The target is a GGDEF domain-containing protein from Vibrio.

Target sequence: RTQGIDFHVAILDLDNFKSLNDRFGHDAGDKSLIHAVNTIKSHLLDCDLLARVGGEEFAIVLRSRSSQQALDTLETIRNALETTTVQHSGCDMSFTASIGVPQVCRLDASFEPLVKRADLALYKAKETGRNRVEFHIGEER

Starting nanobody, numbered sequentially along the chain: QVQLQESGGGLVQAGGSLRLSCAVSGIDASEYNMYWYRQAPGKQRELVAIIRSDGSTKYADSAKGRFTISRDNTKNTVYLQMDNLKPEDTAVYYCNAKVDFIGYWGQGTQVTVSS

Modelled complex:
């Protein structure tokens, strides 16, 4: 259990990944996932964590930095995904990602509540236009 | 057929200005995010500026305060206004559109800034 919050959790989801697979096939989707992993990892410290939690969903844990630095890192990742390309069948393919970030509660909490709030923020990012980082503004607790 | 054609490059002295144009055909440029990239000899291509379909813009740190991306929807054309040019800005500048997961590129236009 964490002795207080010294890490930052985010959930990242690739935008419109089903449409990419439907249009260009599984090989294109697989290359896009690999590109996403490599891009995300290139902005992480050795103490940070990246885990795939779904077909196109990733959990990111950022350590050894302030909340603002973590946000800057996440925005850098989002921008890098938008502005770089992956080669497939002679085409320059590109895609974007939406990222949800939980507001950290002062309670001594496990990862599960943070991930849940990150998912809510991710849902908001998708509803407000995708290709963005959103926070969940927690009430109460 | 998505086609992008850059123009407006050339030789300019340091401190000068240039305006690059990207004529777009085959799509409505206002419906997509449009990008300017540049590539100096021996370096990787790098982002310069973005104008999104909603009109918002973003700039690389090297371009902030000096470059302005804009779009004229009636001419289906994207512009990059470059002011206070420096020798470090010397590169081939490329227009890019990302349409349905595919990146389309122009042929590029050379910008050379002499000291």
């Amino acid at each position: 259990r964490t002795q207080g919050i010294d890490f930052h959790v985010a959930i990242l989801d690739l935008d419109n990944f089903k449409s990419l697979n439907d249009r260009f096939g599984h090989d294109a989707g697989d290359k896009s996932l690999i590109h996403a992993v490599n891009t995300i990892k290139s902005h992480l410290l050795d103490c940070d964590l990246l885990a795939r939690v779904g077909g196109e969903e990733f959990a990111i844990v950022l350590r050894s930095r302030s909340s603002q630095q973590a946000l800057d890192t996440l925005e850098t990742i989002r921008n890098a995904l938008e502005t770089t390309t992956v080669q497939h069948s002679g085409c320059d393919m590109s895609f974007t990602a939406s990222i949800g970030v939980p507001q950290v509660c002062r309670l001594d909490a496990s990862f599960e509540p943070l991930v849940k709030r990150a998912d809510l923020a991710l849902y908001k990012a998708k509803e407000t236009g995708r290709n963005r980082v959103e926070f969940h503004i927690g009430e109460e607790r | 057929q998505v086609q992008l054609q850059e123009s407006g490059g050339g030789l300019v002295q340091a401190g000068g200005s240039l305006r690059l144009s990207c004529a777009v055909s085959g799509i409505d440029a206002s419906e997509y995010n449009m990008y300017w990239y540049r590539q100096a000899p021996g370096k990787q291509r790098e982002l310069v500026a973005i104008i999104r379909s909603d009109g918002s813009t973003k700039y690389a740190d090297s371009a902030k305060g000096r470059f302005t991306i804009s779009r004229d929807n009636t001419k289906n054309t994207v512009y990059l206004q470059m002011d206070n040019l420096k020798p470090e800005d010397t590169a081939v500048y490329y227009c890019n559109a990302k349409v349905d997961f595919i990146g389309y590129w122009g042929q590029g236009t050379q910008v050379t800034v002499s000291s």

All structures and binding effects described here are computed, not measured.

## Trial 1

With D28S, R52H and G103H, predicted affinity increases. The starting nanobody has no reliable placement on the target, but this variant does. In CDR3, His103 lies against the target's Thr85, Asp92, Met93 and Ser94, hydrogen-bonding to Ser94 and, backbone to backbone, to Asp92. His52 in CDR2 hydrogen-bonds to the target's Glu82, while Ser28 in CDR1 makes no lasting contact. The histidines plausibly help, though their effects cannot be separated. This design becomes the incumbent.

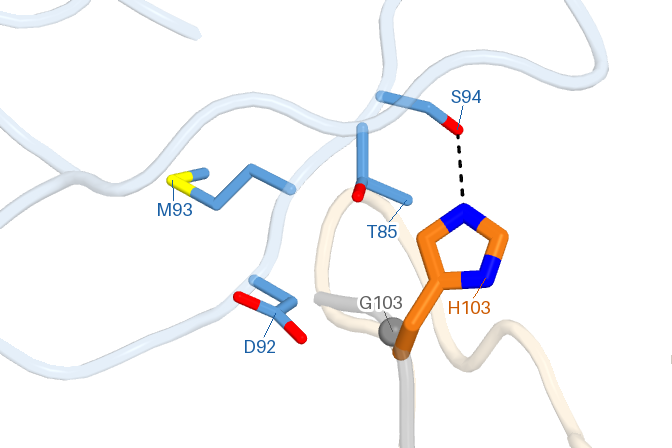
G103H beside Thr85, Asp92, Met93 and Ser94, with the old side chain gray, the new one orange and target residues blue. Each close-up shows one of several predicted models, with close polar atoms joined by dashes; a bond that most other predictions lack is treated as absent in the text.

## Trial 2

N33D, K58Q and F101P give what is expected to be a weaker binder. Its placement is uncertain. In the incumbent, Phe101 nestles among the target's Asn16, Leu20, Phe24, Met93 and Phe95 and forms a backbone hydrogen bond with Ser94. Proline lacks both the aromatic ring and a backbone NH. Meanwhile, Gln58 gives up the charge that paired with the target's Glu75, and Asp33 adds an acid where asparagine grazed the target's Glu82. Any of these could hurt.

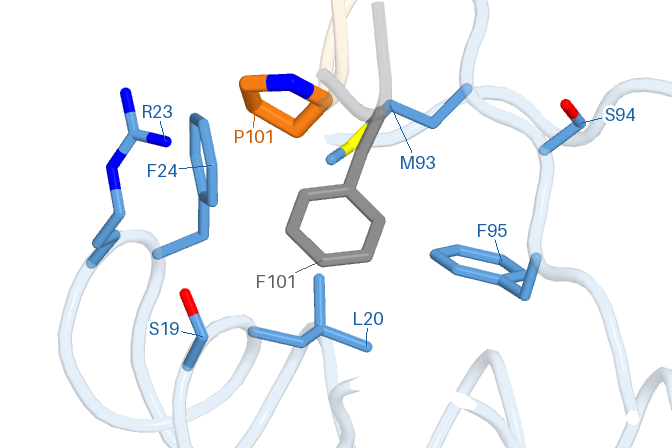
F101P laid onto the earlier design's pose, near target Leu20, Phe24, Met93 and Phe95.

## Trial 3

D100N comes out far behind in the prediction. The incumbent's Asp100, in CDR3, forms a salt bridge with the target's Arg23. Asparagine is similar in size but neutral, and the model no longer settles on a binding mode. The charge pair appears to help hold this particular design in place.

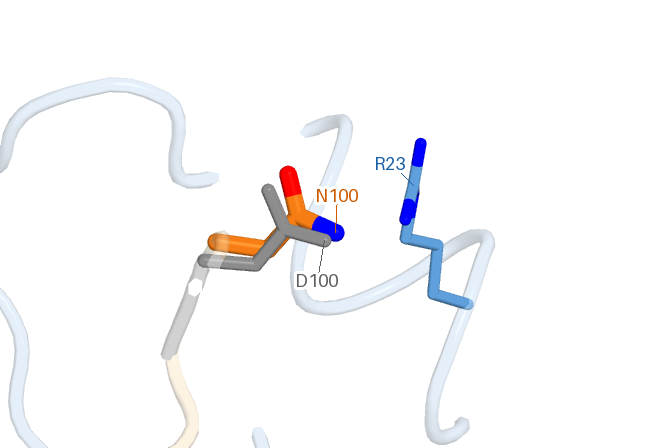
D100N with target Arg23.

## Trial 4

Predicted affinity is much lower with F101T. The nanobody loses its defined position. Small, polar threonine probably cannot cover the greasy target patch around Leu20, Phe24 and Met93 as phenylalanine does.

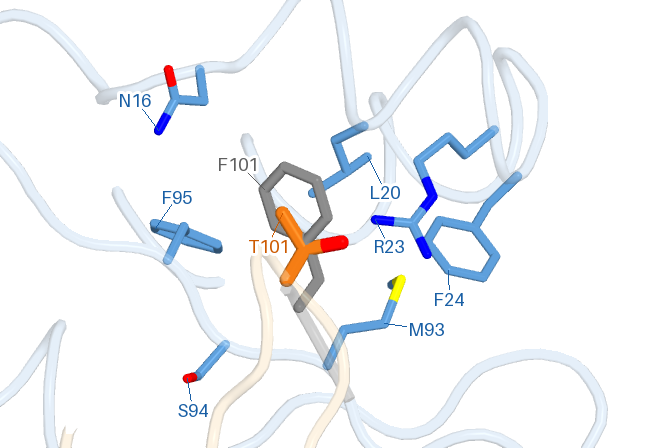
F101T near target Leu20, Phe24, Met93 and Phe95.

## Trial 5

F101N sharply decreases predicted affinity. Again no dependable complex emerges. An amide gives up hydrogen bonds to water when buried, and this largely hydrophobic target patch likely offers little in return.

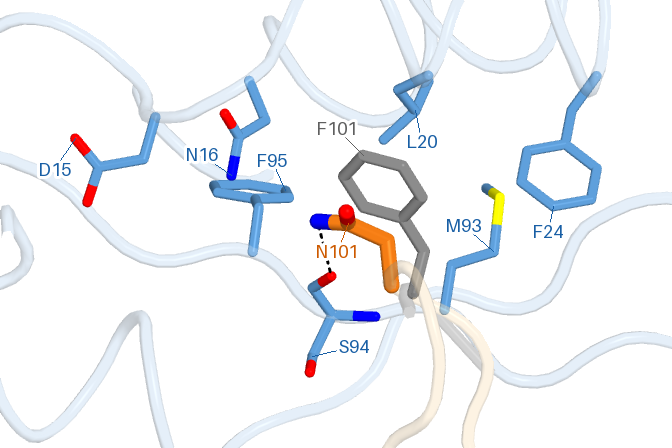
F101N near target Asn16, Leu20, Phe24 and Met93.

## Trial 6

The D100G variant is expected to be a much weaker binder. Glycine removes the side chain that paired with the target's Arg23 and may also loosen CDR3. As with asparagine here, the docking becomes uncertain.

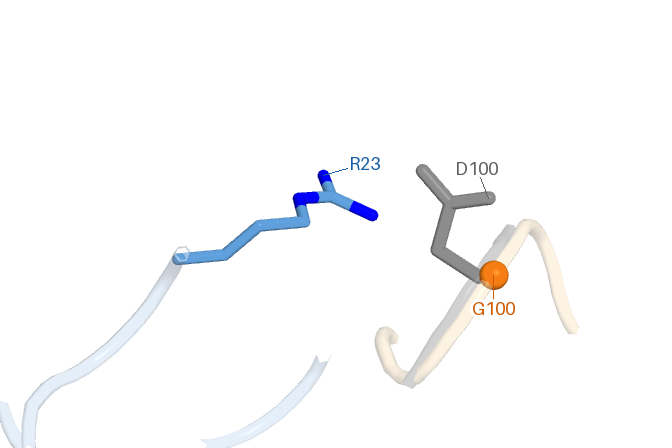
D100G with target Arg23.

## Trial 7

Together, N33K, Y35M and F101L fall far behind in the prediction. No clear binding mode remains. Asn33 and Tyr35 of CDR1 only brush the target's Glu82 in the incumbent, whereas Phe101 is extensively engaged. Leucine's smaller, nonaromatic side chain is therefore a suspect, but its effect is not isolated.

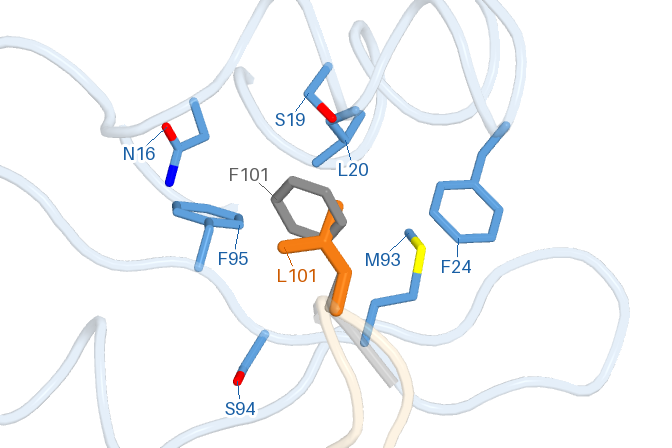
F101L near target Leu20, Phe24, Met93 and Phe95.

## Trial 8

M34L raises predicted affinity. Neither methionine nor leucine at this CDR1 position makes sustained contact with the target, so the contacts do not explain the gain. This residue usually points into a nanobody's core, where leucine might steady the neighboring binding residues. Leu34 joins the incumbent.

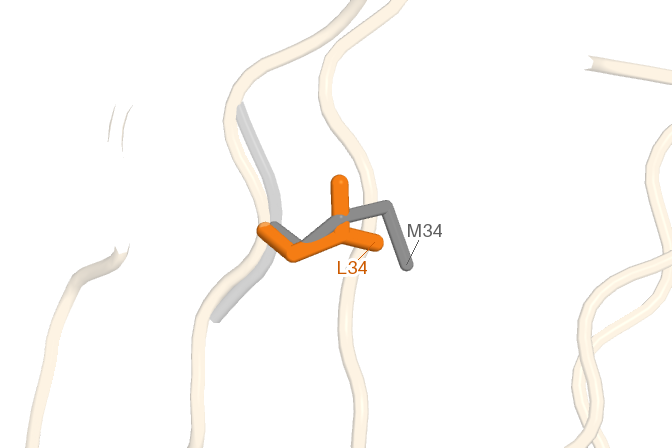
M34L, with no target residue close enough to be drawn.

## Trial 9

With L34M, H52K and H103G, predicted affinity drops steeply. Lys52 loses histidine's hydrogen bond to the target's Glu82, despite its complementary charge. Gly103 keeps the backbone bond to the target's Asp92 but sheds the side-chain contacts around it. The binder's Lys98 also stops hydrogen-bonding to Ser94, and Phe101 loses touch with Met93. Since the helpful Leu34 is reverted too, neither histidine's share can be judged.

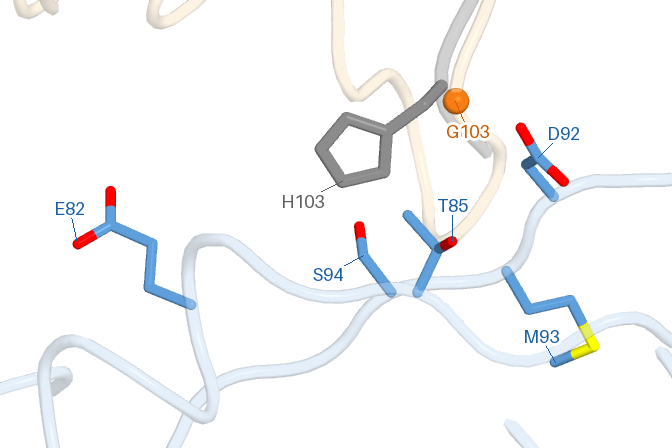
H103G beside target Thr85, Asp92, Met93 and Ser94.

## Trial 10

K98R comes out ahead in the prediction. Like lysine, this CDR3 arginine hydrogen-bonds to the backbone and side chain of the target's Ser94. The new contact is elsewhere: His103 now bonds to the backbone of the target's Glu82. Arginine's broad, flat guanidinium group may seat the loop slightly differently. The incumbent now carries Arg98.

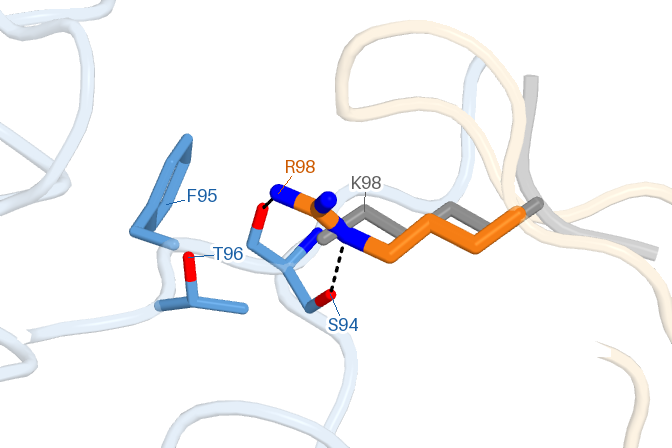
K98R beside target Ser94, Phe95 and Thr96.

## Trial 11

N33S, I50K and F101L yield a much lower predicted affinity. Ser33 loses the hydrogen bond that the incumbent's Asn33 makes to the target's Glu82. In CDR2, Lys50 trades isoleucine's contact with the target's Thr83 for a salt bridge to Glu82, but sits near the like-charged Arg78. Leu101 keeps its backbone bond and touches Leu20, yet misses Asn16, Phe24 and Met93. The binder's His52 and Asp54 also lose their bonds to Glu82 and Arg132, respectively. The new salt bridge apparently cannot offset these losses.

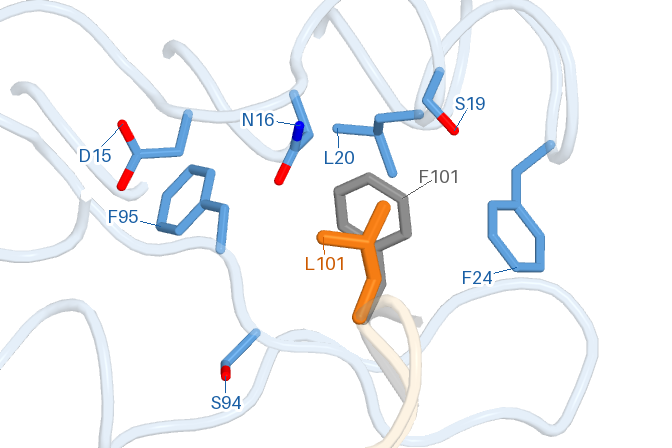
F101L near target Asn16, Leu20, Phe24 and Ser94.

## Trial 12

Combining Y35N, H52Y and F101W is expected to make a far weaker binder. The incumbent's Tyr35 hydrogen-bonds to the target's Glu82 and rests against Thr83, contacts the shorter asparagine does not keep. Tyr52 bonds to both Arg78 and Glu82 on the target, and Trp101 still covers the hydrophobic patch, but Asp54 loses its salt bridge to Arg132. Larger rings may shift the fit, or the loss of Tyr35 may dominate.

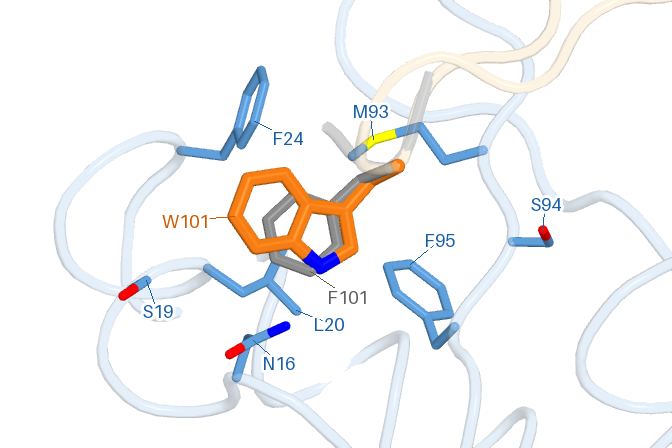
F101W near target Ser19, Leu20, Phe24, Met93 and Phe95.

## Trial 13

Predicted affinity decreases greatly with D54R, R98W and F101M. The model cannot place this variant with confidence. Arg54 puts a positive charge where aspartate paired with the target's Arg132, Trp98 replaces the arginine bonded to Ser94, and Met101 swaps a rigid ring for a flexible chain. Each is a plausible cause.

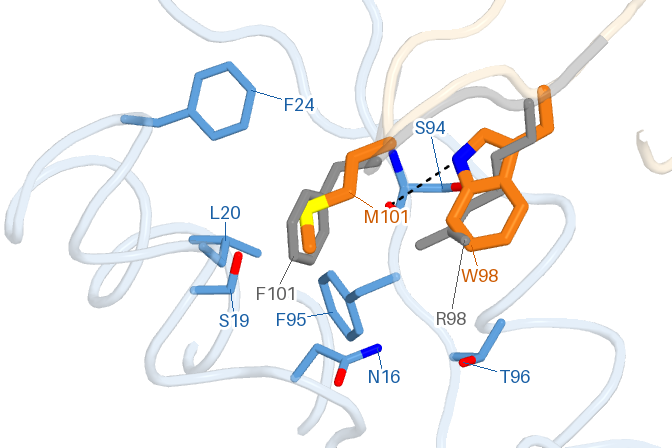
F101M and R98W near target Leu20, Phe24, Ser94 and Thr96.

## Trial 14

The prediction puts N33L, I50L and F101Y far behind the incumbent. Although two mutations look conservative, the binding mode becomes unclear. The Leu33 side chain cannot hydrogen-bond to the target's Glu82, Leu50 alters the shape that met Thr83, and Tyr101 adds a hydroxyl to a ring in mostly nonpolar surroundings. Which matters most is unresolved.

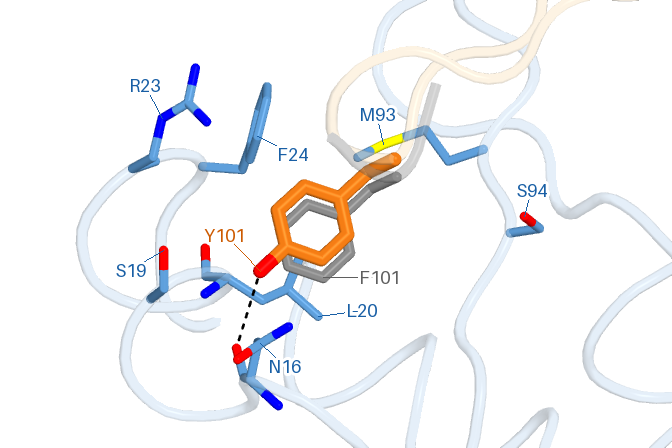
F101Y near target Asn16, Leu20, Phe24 and Met93.

## Trial 15

Y35G, I50P and I102V lower predicted affinity substantially. Val102 in CDR3 preserves isoleucine's contacts with the target's Phe24, Cys91 and Met93. Gly35, however, no longer engages the target, and Pro50 leaves Thr83 and only grazes Glu82. Hydrogen bonds from the binder's Asn33, Tyr37 and His103 to Glu82 and Thr83 disappear too, suggesting that the damage centers on this target helix.

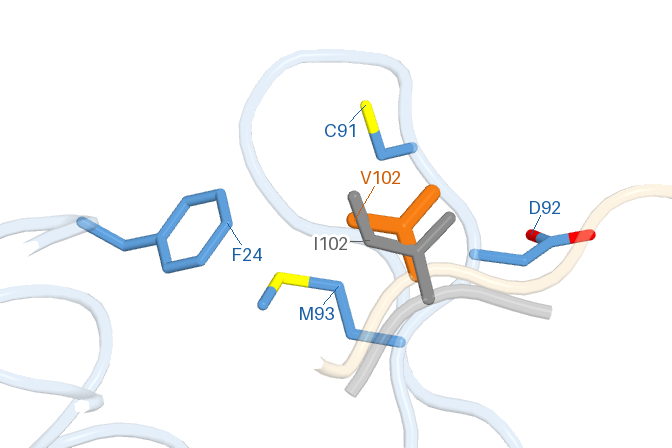
I102V beside target Phe24, Cys91, Asp92 and Met93.

## Trial 16

D100N, now in the design carrying Leu34 and Arg98, leaves predicted affinity about unchanged. Asn100 loses the salt bridge but still rests against the target's Arg23. The same mutation was very costly in trial 3, so the improved interface may depend less on this charge pair. The incumbent keeps Asp100.

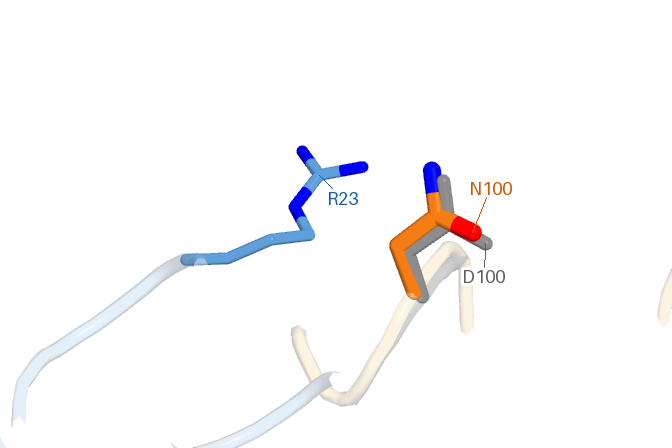
D100N with target Arg23.

## Trial 17

F101T, also retested in this background, gives a much lower predicted affinity. Thr101 keeps the backbone bond to the target's Ser94 and touches Met93 and Phe95, but loses Asn16, Leu20 and Phe24. The binder's Ile50, His52 and Asp54 lose their contacts as well, suggesting that the phenyl ring helps position the whole nanobody.

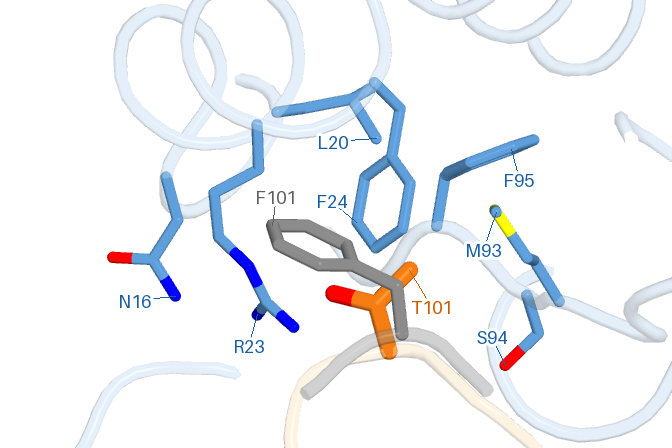
F101T near target Leu20, Phe24, Met93 and Ser94.

## What this target wants

The best design overall is the incumbent from trial 10, which carries D28S, M34L, R52H, K98R and G103H and is expected to be a far stronger binder than the start.

Its sequence: QVQLQESGGGLVQAGGSLRLSCAVSGISASEYNLYWYRQAPGKQRELVAIIHSDGSTKYADSAKGRFTISRDNTKNTVYLQMDNLKPEDTAVYYCNARVDFIHYWGQGTQVTVSS

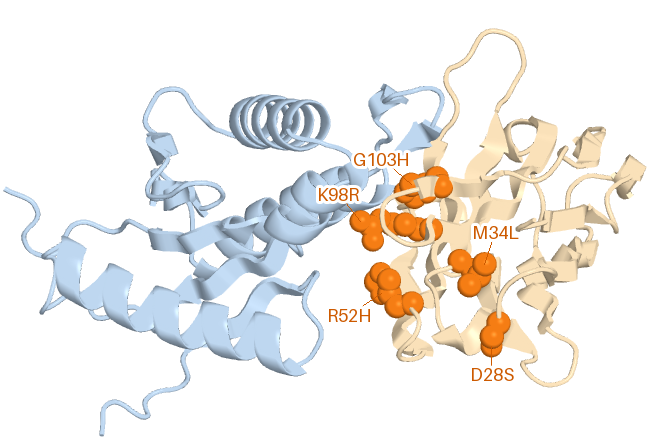
The whole final complex, with the target pale blue, the binder pale orange and side chains that differ from the start as orange spheres.

The predictions favor a CDR3 anchored by phenylalanine at 101, against the target's Leu20, Phe24 and Met93, with hydrophobic Ile102 alongside. Every variant replacing Phe101 falls behind, though only threonine and asparagine are tested alone. Arg98 is preferred to lysine, and it joins His103 and the loop's backbone in hydrogen-bonding to the target's Asp92–Ser94 stretch. Away from the contacts, leucine is favored over methionine at 34.

At the target's Glu82 and Thr83, the favored design offers hydrogen bonds from Asn33, Tyr35, Tyr37 and His52, with nonpolar support from Leu47 and Ile50. Its charges complement the target's: Asp54 with Arg132, Lys58 with Glu75 and Asp100 with Arg23, although neutral asparagine serves about as well at 100 once Leu34 and Arg98 are present.

The predictions argue most clearly against small polar residues at 101. On the less direct evidence of combined mutations, they also discourage shrinking Tyr35 or His103, reversing the charge at 54, and putting lysine at 50 or 52 in place of the existing contacts.